# Fitting a helical minibinder to a mixed polar and hydrophobic site

A site that combines exposed hydrophobic side chains, a polar loop and scattered positive charges poses a chemical problem: a binder must cover the greasy surface while replacing the hydrogen bonds that polar groups lose when water leaves. Our site belongs to a pyridoxamine 5'-phosphate oxidase N-terminal domain-containing protein from Enemella dayhoffiae, and our binder is a 72-residue design with three helices.

Target sequence: MGRRGRDRGPAVGGTGYAARVRIADEQFVLLTTFKKDGTPVATPVWIAALPDGRAAFTTSTSTWKTKRLRRDPRVTVQPCSRTGTPRPGSAEIVGTGQVVTAGPDLTAARRAIRKKYGIQVPIIFGVQAIISRFSNRFGRNDAAVLLTLP

Starting binder: NHKEDLLAILSFQYPVISYFNKRRGGEYTKLLEKIIRIKKKVEDGDEDEDEVDMEMADLNEQFNLVVADELV

In silico complex, binder last:
């Protein structure tokens, strides 16, 4: 019986256990990409579920993470705090990331991120606009990373 | 010039993160250290400009996530 002292029936453990959190439902995930020499580099990112079962986040082609992913598509993701501290007891999920800069996958990723994060999206665009007053070389949200996870 | 533009961005970001760091009991100390490291790379001018620009782009995204989270 294990942990069954208060079971409401078999479905509670499976379907009623919607407390199982898909990684794409997390507020932040710690994304690990890899340098050419294999060194892991971790950074917190947003994440959203796509209709086709993949996950995604939006980003800029000017970042190291997109450059690393174009050479080496391996990633791990793990739930984390806003500063990138892994959630205690959580595990890394191994997958691949594909950078896209155009087409329906970029549109879908942008839509999914907007739907999930709501008002935080215009806040980020406002911050990007402030930074753009200093330099035009950064901050364009011109890409998405499509995450294929188990 | 580009160096001055980068230093201006960093001078904008640092006090913002410092404010939230104080409110959060030091939670952003490592991010402040990263800003200082990048500032030194920009000031020294010894590193490849493209590599510094990519570090700035990564920093800008991390900064944006922090601000968006703190403001809601």
């Amino acid at each position: 019986m294990g942990r069954r002292g208060r079971d409401r029936g078999p479905a509670v453990g499976g379907t009623g256990y919607a407390a199982r959190v898909r990684i794409a439902d997390e507020q932040f995930v710690l994304l690990t990409t890899f340098k050419k020499d294999g060194t892991p580099v971790a950074t917190p990112v947003w994440i959203a579920a796509l209709p086709d079962g993949r996950a995604a986040f939006t980003t800029s082609t000017s970042t190291w993470k997109t450059k690393r992913l174009r050479r080496d598509p391996r990633v791990t993701v793990q739930p984390c705090s806003r500063t990138g501290t892994p959630r205690p007891g959580s595990a890394e999920i191994v997958g691949t990331g594909q950078v896209v800069t155009a087409g329906p996958d970029l549109t879908a990723a942008r839509r999914a991120i907007r739907k999930k994060y709501g008002i935080q999206v215009p806040i980020i665009f406002g911050v990007q606009a402030i930074i753009s007053r200093f330099s035009n070389r950064f901050g364009r949200n011109d890409a998405a990373v499509l995450l294929t996870l188990p | 010039n580009h160096k001055e533009d980068l230093l201006a961005i960093l001078s904008f970001q640092y006090p913002v993160i410092s404010y939230f760091n104080k409110r959060r009991g030091g939670e952003y100390t490592k991010l402040l250290e990263k800003i200082i490291r990048i500032k030194k790379k920009v000031e020294d001018g010894d590193e490849d400009e493209d590599e510094v620009d990519m570090e700035m782009a990564d920093l800008n995204e991390q900064f944006n996530l922090v601000v968006a989270d703190e403001l809601v």

Every structure and every shift in binding here comes from computation, not measurement. Each candidate adds mutations to the running best, initially the starting binder, and is compared with it.

## T29I and M54G

Against the target, the T29I/M54G candidate is predicted to perform on par with the running best. Binder Met54, in helix 3, lies against target Thr63, Trp64 and Lys67, and glycine gives up most of that packing. Position 29, in helix 2, has no consistent target contact either way. The methionine appears dispensable, but neither mutation is kept.

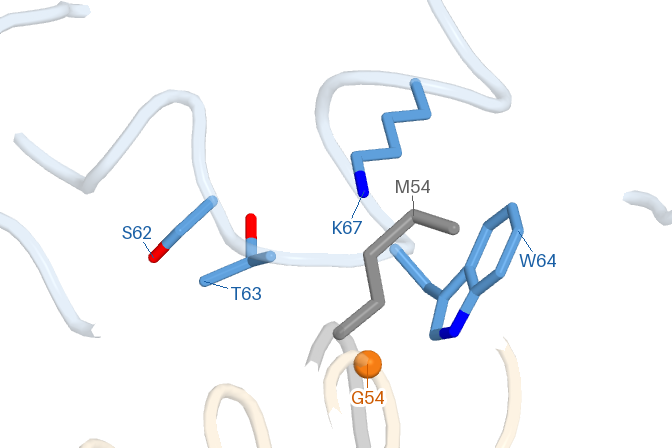
M54G beside target Ser62, Thr63, Trp64 and Lys67, with the old side chain gray, the new residue orange and target residues blue. Dashes in these pictures mark polar contacts in a single prediction; a bond that most other predictions lack is treated as absent in the text.

## D58Q and E61F

Grafting D58Q and E61F onto the running best greatly loosens its predicted grip. In helix 3, binder Asp58 hydrogen-bonds to the backbone of target Trp64, and binder Glu61 to target Thr59 and the Ser60 backbone. Both acids pair with target Lys65. The candidate cannot be placed reliably, so loss of this polar network is only a plausible explanation.

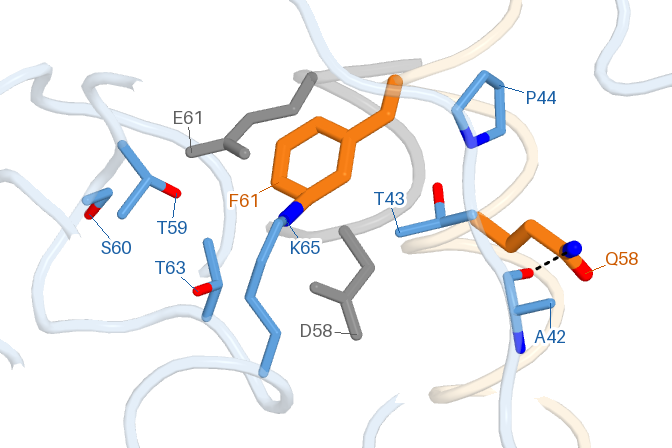
E61F and D58Q near target Thr43, Thr59, Ser60, Thr63 and Lys65.

## E27R and E61A

The binder with E27R and E61A is a far weaker predicted hit than the running best. In helix 2, Arg27 turns a salt bridge with target Arg82 into a meeting of like charges. Binder Ala61 cannot make glutamate's bonds to target Thr59, Ser60 and Lys65. Either loss could be costly, and this pair does not separate them.

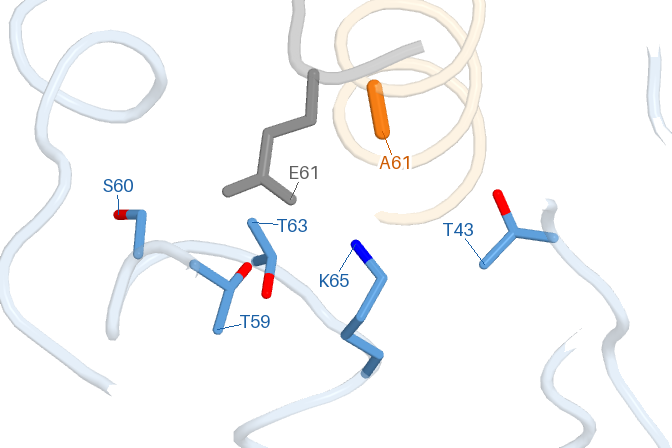
E61A with target Thr43, Thr59, Ser60, Thr63 and Lys65.

## E61H and A68Q

The E61H/A68Q candidate is computed to perform far worse than the running best, and no trustworthy binding arrangement emerges. Histidine lacks the negative charge of binder Glu61. Farther along helix 3, Ala68 fits against target Gln120 and Ile124, where glutamine may be too large. Both explanations are inferences from the old contacts.

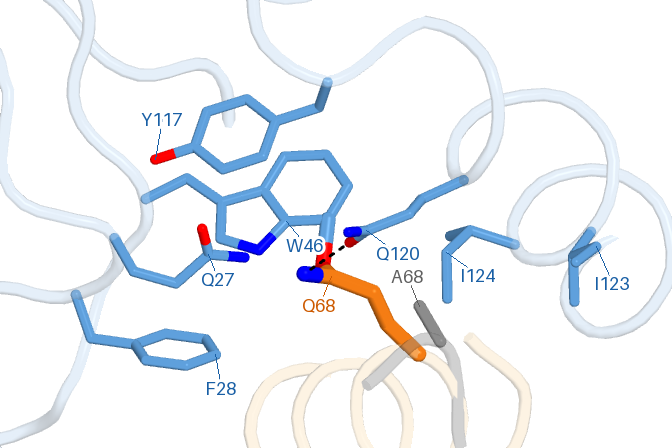
A68Q among target Trp46, Gln120, Ile123 and Ile124.

## M54F and Q62L

Adding M54F and Q62L leaves the modelled grip essentially unchanged. Binder Phe54 keeps methionine's partners and adds target Ser62, while binder Leu62, also in helix 3, settles against target Pro44, which glutamine only grazed. Extra hydrophobic contact here seems to earn little, and the starting binder remains the running best.

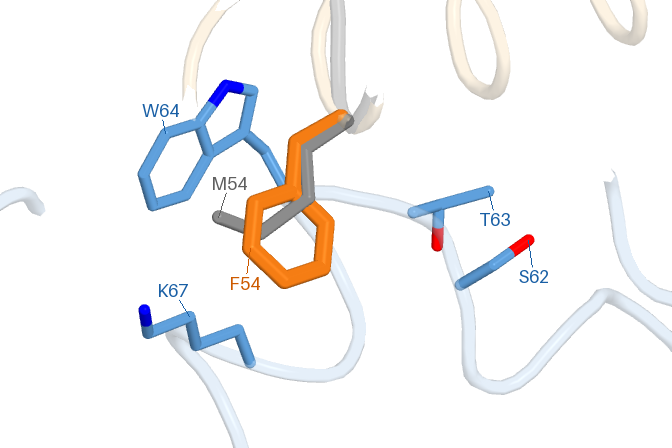
M54F beside target Ser62, Thr63, Trp64 and Lys67.

## M54S and Q62R

With M54S and Q62R, the binder is a stronger predicted hit and becomes the running best. Its Ser54 still touches target Trp64 and now hydrogen-bonds to target Lys67 and the Ser62 backbone, suggesting that a hydroxyl suits this polar edge. Binder Arg62 rests on target Pro44.

Elsewhere, binder Asn60 and Asn64 gain hydrogen bonds to target Gln128, although binder Asp58 loses its salt bridge. Both mutations carry forward, and neither can claim the gain alone.

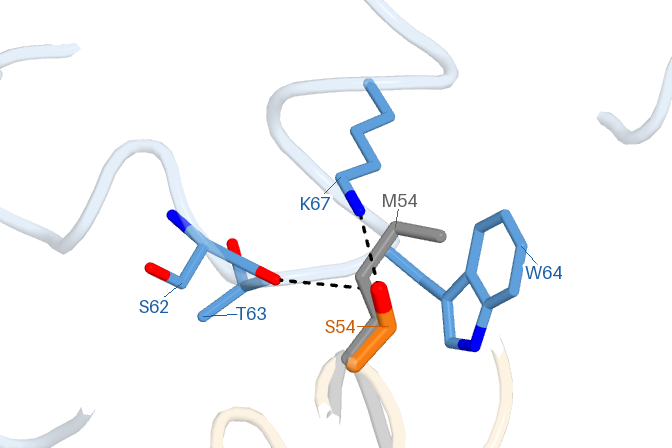
M54S beside target Ser62, Thr63, Trp64 and Lys67.

## R24H and S54R

The R24H/S54R candidate is expected to perform about as well as the running best. In helix 1, His24 replaces a like-charge approach to target Arg82 with a hydrogen bond. Binder Arg54 bonds to the backbone of target Thr61 and Thr63 but brings positive charge near target Lys67. Benefits and costs may cancel, and the pair is set aside.

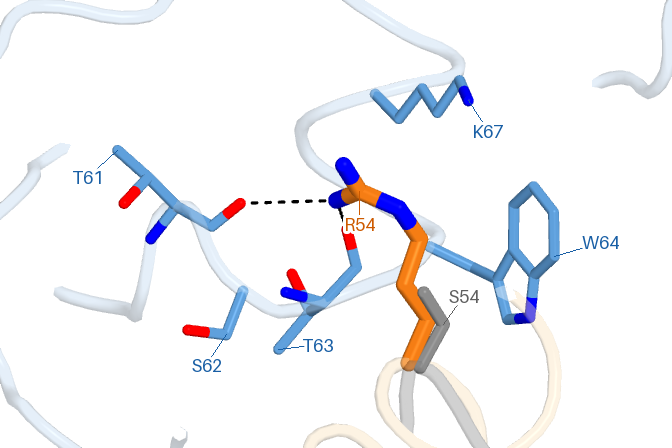
S54R with target Thr61, Thr63, Trp64 and Lys67.

## E47A and E55D

Grafting E47A and E55D onto the running best improves its predicted grip, and both carry forward. In helix 3, Glu55 only brushes target Trp64, whereas the shorter Asp55 hydrogen-bonds to it. Binder position 47, in a loop, has no lasting target contact before or after. The new bond is an attractive explanation, but removing the loop's charge could also contribute.

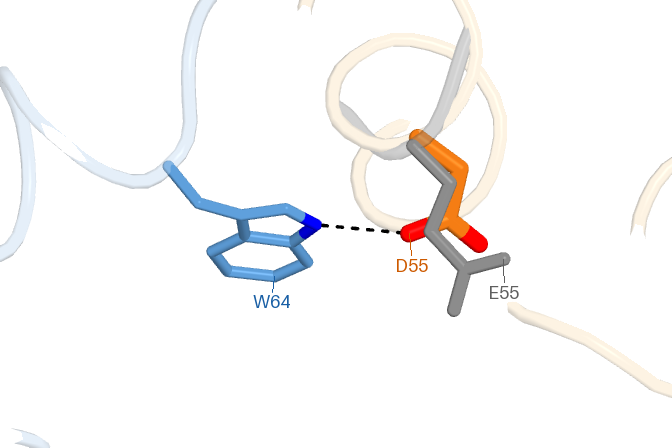
E55D next to target Trp64.

## R24D and D58F

The binder carrying R24D and D58F is a much weaker predicted hit than the running best. Its Asp24 gains a salt bridge with target Arg82, which looks helpful. Its Phe58, however, loses aspartate's hydrogen bond to the backbone of target Trp64. That residue begins a helix, where exposed backbone NH groups typically welcome a carboxylate, so this loss probably outweighs the new charge pair.

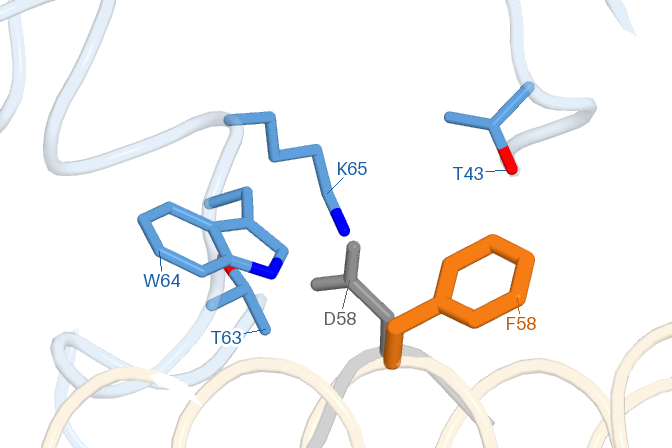
D58F near target Thr43, Thr63, Trp64 and Lys65.

## D58W and L71K

Against the target, the D58W/L71K candidate is predicted to perform far worse than the running best. Binder Trp58 also forfeits the backbone bond and, despite its size, merely skims target Thr63. Near the end of helix 3, Lys71 gives up leucine's packing on target Ile123. A polar and a hydrophobic contact disappear together, and both may matter.

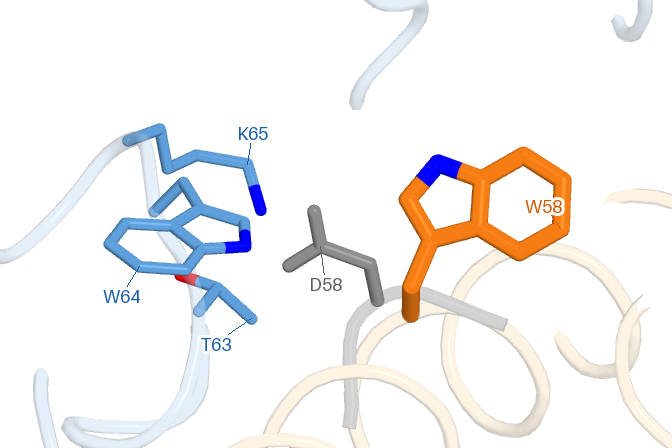
D58W beside target Thr63, Trp64 and Lys65.

## R62Q and V67I

Introducing R62Q and V67I leaves the computed grip about the same, so neither is kept. Restoring binder Gln62 reduces contact with target Pro44, while binder position 67, in helix 3, stays at the fringe of target Ile123 and Val127. This hints that Ser54 matters more than Arg62 in the binder's earlier gain, although V67I clouds the comparison.

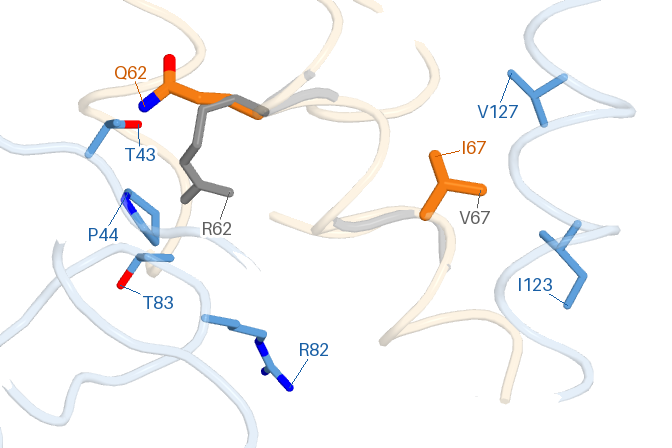
R62Q and V67I with target Thr43, Pro44, Ile123 and Val127.

## D53G and F63L

With D53G and F63L, the binder is a weaker predicted hit than the running best. Both mutations strip contacts from helix 3: Gly53 loses the salt bridge to target Arg137, and Leu63 loses phenylalanine's contact with target Val127. The hydrogen bonds to target Gln128 also vanish. Glycine's flexibility may additionally destabilize the helix.

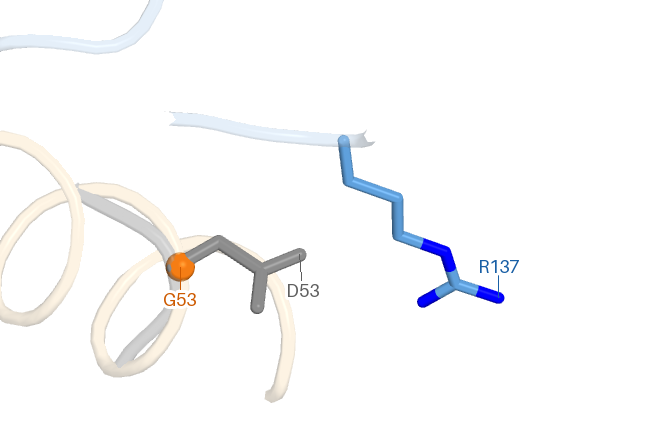
D53G next to target Arg137.

## N60Y and E61K

The N60Y/E61K candidate is modelled to perform far worse than the running best. In helix 3, Tyr60 spreads over target Gln128, Ile131, Phe138 and Gly139 but drops asparagine's hydrogen bond. Binder Lys61 bonds to target Asn141 in place of glutamate's network with target Thr59, Ser60 and Lys65. Broader packing apparently cannot make up for the lost polar interactions.

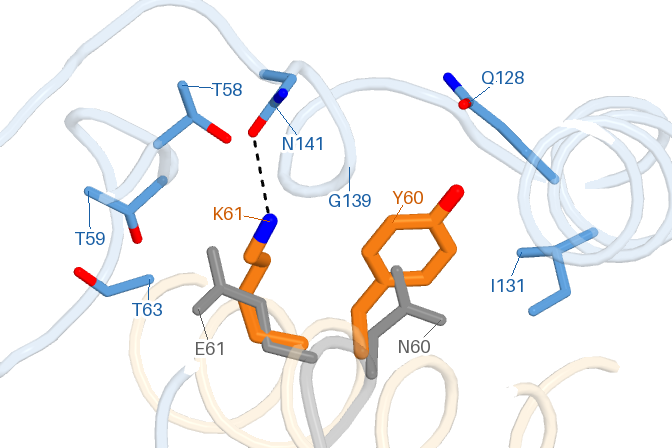
N60Y and E61K among target Thr59, Gln128, Ile131, Gly139 and Asn141.

## A8N and M56E

Grafting A8N and M56E onto the running best sharply loosens its predicted grip. In helix 1, Asn8 keeps alanine's contact with target Phe134, though it is more polar. In helix 3, Glu56 trades methionine's packing on target Phe138 for a salt bridge with target Arg137. Binder Leu6 and Ile9 also leave that ring, suggesting that a hydrophobic cluster comes apart.

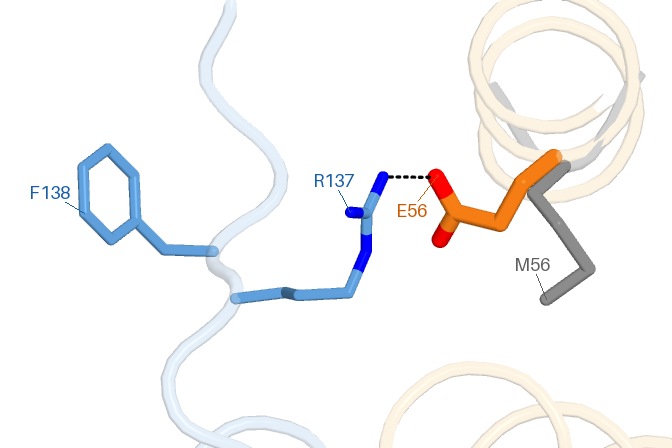
M56E with target Arg137 and Phe138.

## D5E and E61R

The binder with D5E and E61R is a far weaker computed hit than the running best. In helix 1, Glu5 retains contact with target Phe134 and adds target Ser135. Binder Arg61 loses glutamate's hydrogen bonds and sets a positive charge beside target Lys65. The charge reversal is the likelier cause, even though binder Asp58 regains its salt bridge to that lysine.

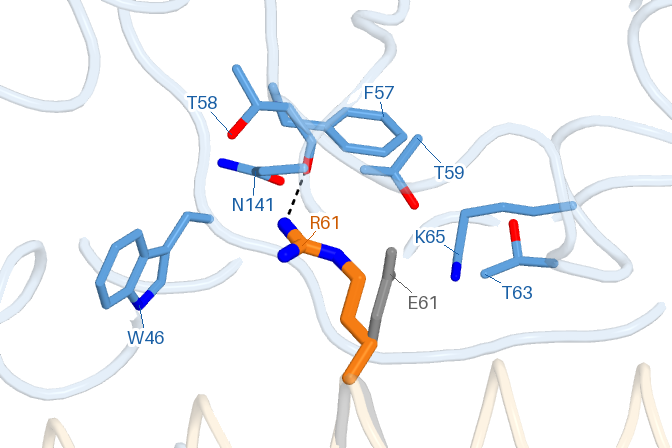
E61R among target Trp46, Thr59, Thr63, Lys65 and Asn141.

## R62L and N64I

The R62L/N64I candidate is predicted to perform worse than the running best. Binder Leu62 maintains contact with target Pro44. In helix 3, Ile64 lies against target Ile124 and Val127 but cannot hydrogen-bond to target Gln128, and binder Asn60 loses its bond there too. This largely hydrophobic target helix seems to favor polar partners for its glutamine.

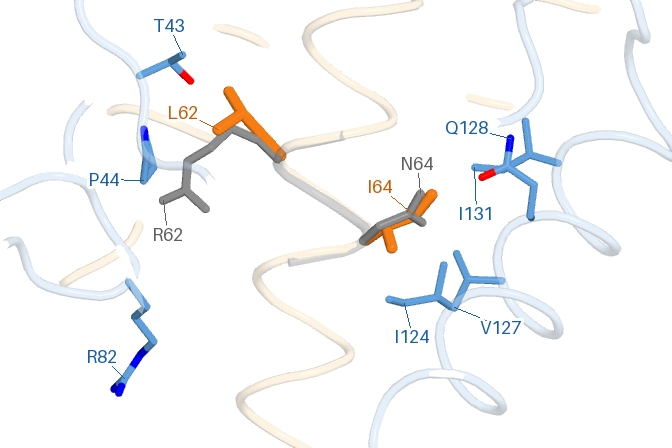
N64I and R62L with target Pro44, Ile124, Val127 and Gln128.

## V67A and E70L

Adding V67A and E70L loosens the running best's modelled grip. In helix 3, Val67 only grazes target Ile123 and Val127, as Glu70 does target Arg82, and the replacements touch even less. These marginal contacts do not readily explain the result. Indirect changes may contribute, including the lost salt bridge between binder Glu27 and target Arg82.

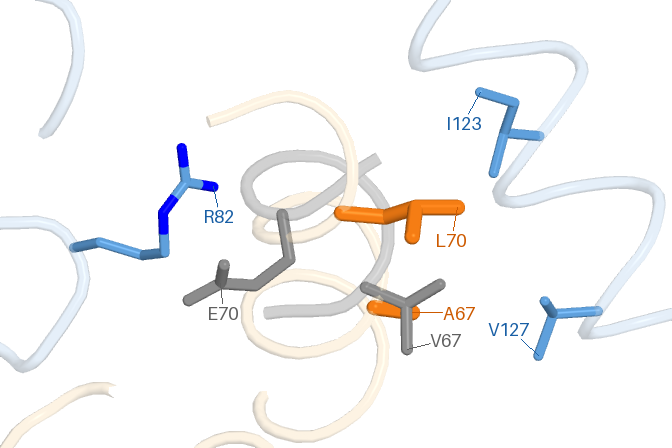
V67A and E70L near target Arg82, Ile123 and Val127.

## F12Q and D58V

With F12Q and D58V, the binder is a far weaker predicted hit than the running best, and its placement is uncertain. In helix 1, Phe12 normally covers target Ile130 and Ile131, a poor setting for glutamine. Valine's side chain cannot supply binder Asp58's hydrogen bond. Either mismatch could be responsible, but there are no dependable new contacts to check.

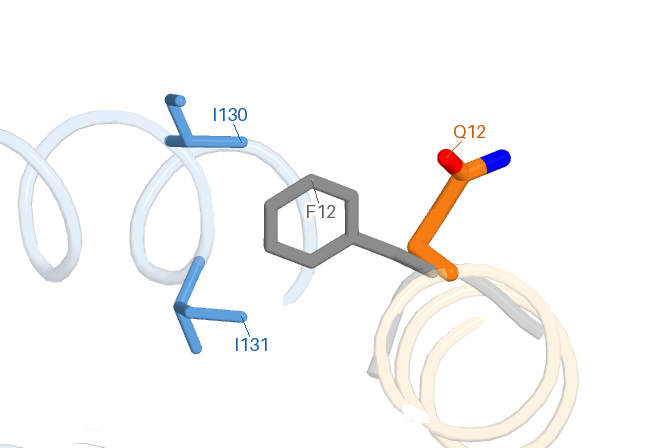
F12Q near target Ile130 and Ile131, with the candidate laid onto the earlier design's pose.

## The resulting design

The overall best carries E47A, M54S, E55D and Q62R. It is predicted to bind far better than the starting binder, and its interface is modelled with confidence.

Final binder: NHKEDLLAILSFQYPVISYFNKRRGGEYTKLLEKIIRIKKKVEDGDADEDEVDSDMADLNERFNLVVADELV

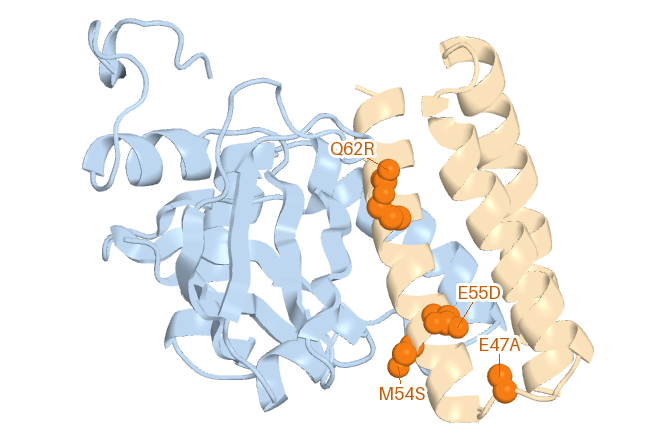
The final complex, with the target pale blue, the binder pale orange and side chains that differ from the start as orange spheres.

## What this target asks of a binder

The predictions favor a helix 3 that meets the target's Thr59 to Lys67 segment with well-placed polar groups. Binder Asp58 and Glu61 stand out: every candidate replacing either fares far worse, although each carries another mutation. Nearby, the favored design has the short hydrogen-bonding side chains Ser54 and Asp55. The predictions also support keeping binder Asn60 and Asn64 opposite target Gln128, binder Asp53 opposite target Arg137, and binder Glu27 opposite target Arg82.

Hydrophobic side chains supply the rest of the modelled interface. Binder Leu6, Ile9, Phe12 and Met56 cover the target's Ile130, Ile131, Phe134 and Phe138, while binder Phe63, Ala68 and Leu71 follow the target helix from Gln120 to Val127. Binder Leu65, never mutated here, rests on target Phe28, Val45 and Trp46. Binder position 62 appears more permissive.

The predictions argue against aromatic or other uncharged replacements for the binder's acids at 58 and 61, positive charge at 61, and polar substitutions in the hydrophobic cluster. A new salt bridge or broader packing does not rescue the candidates that give up these interactions.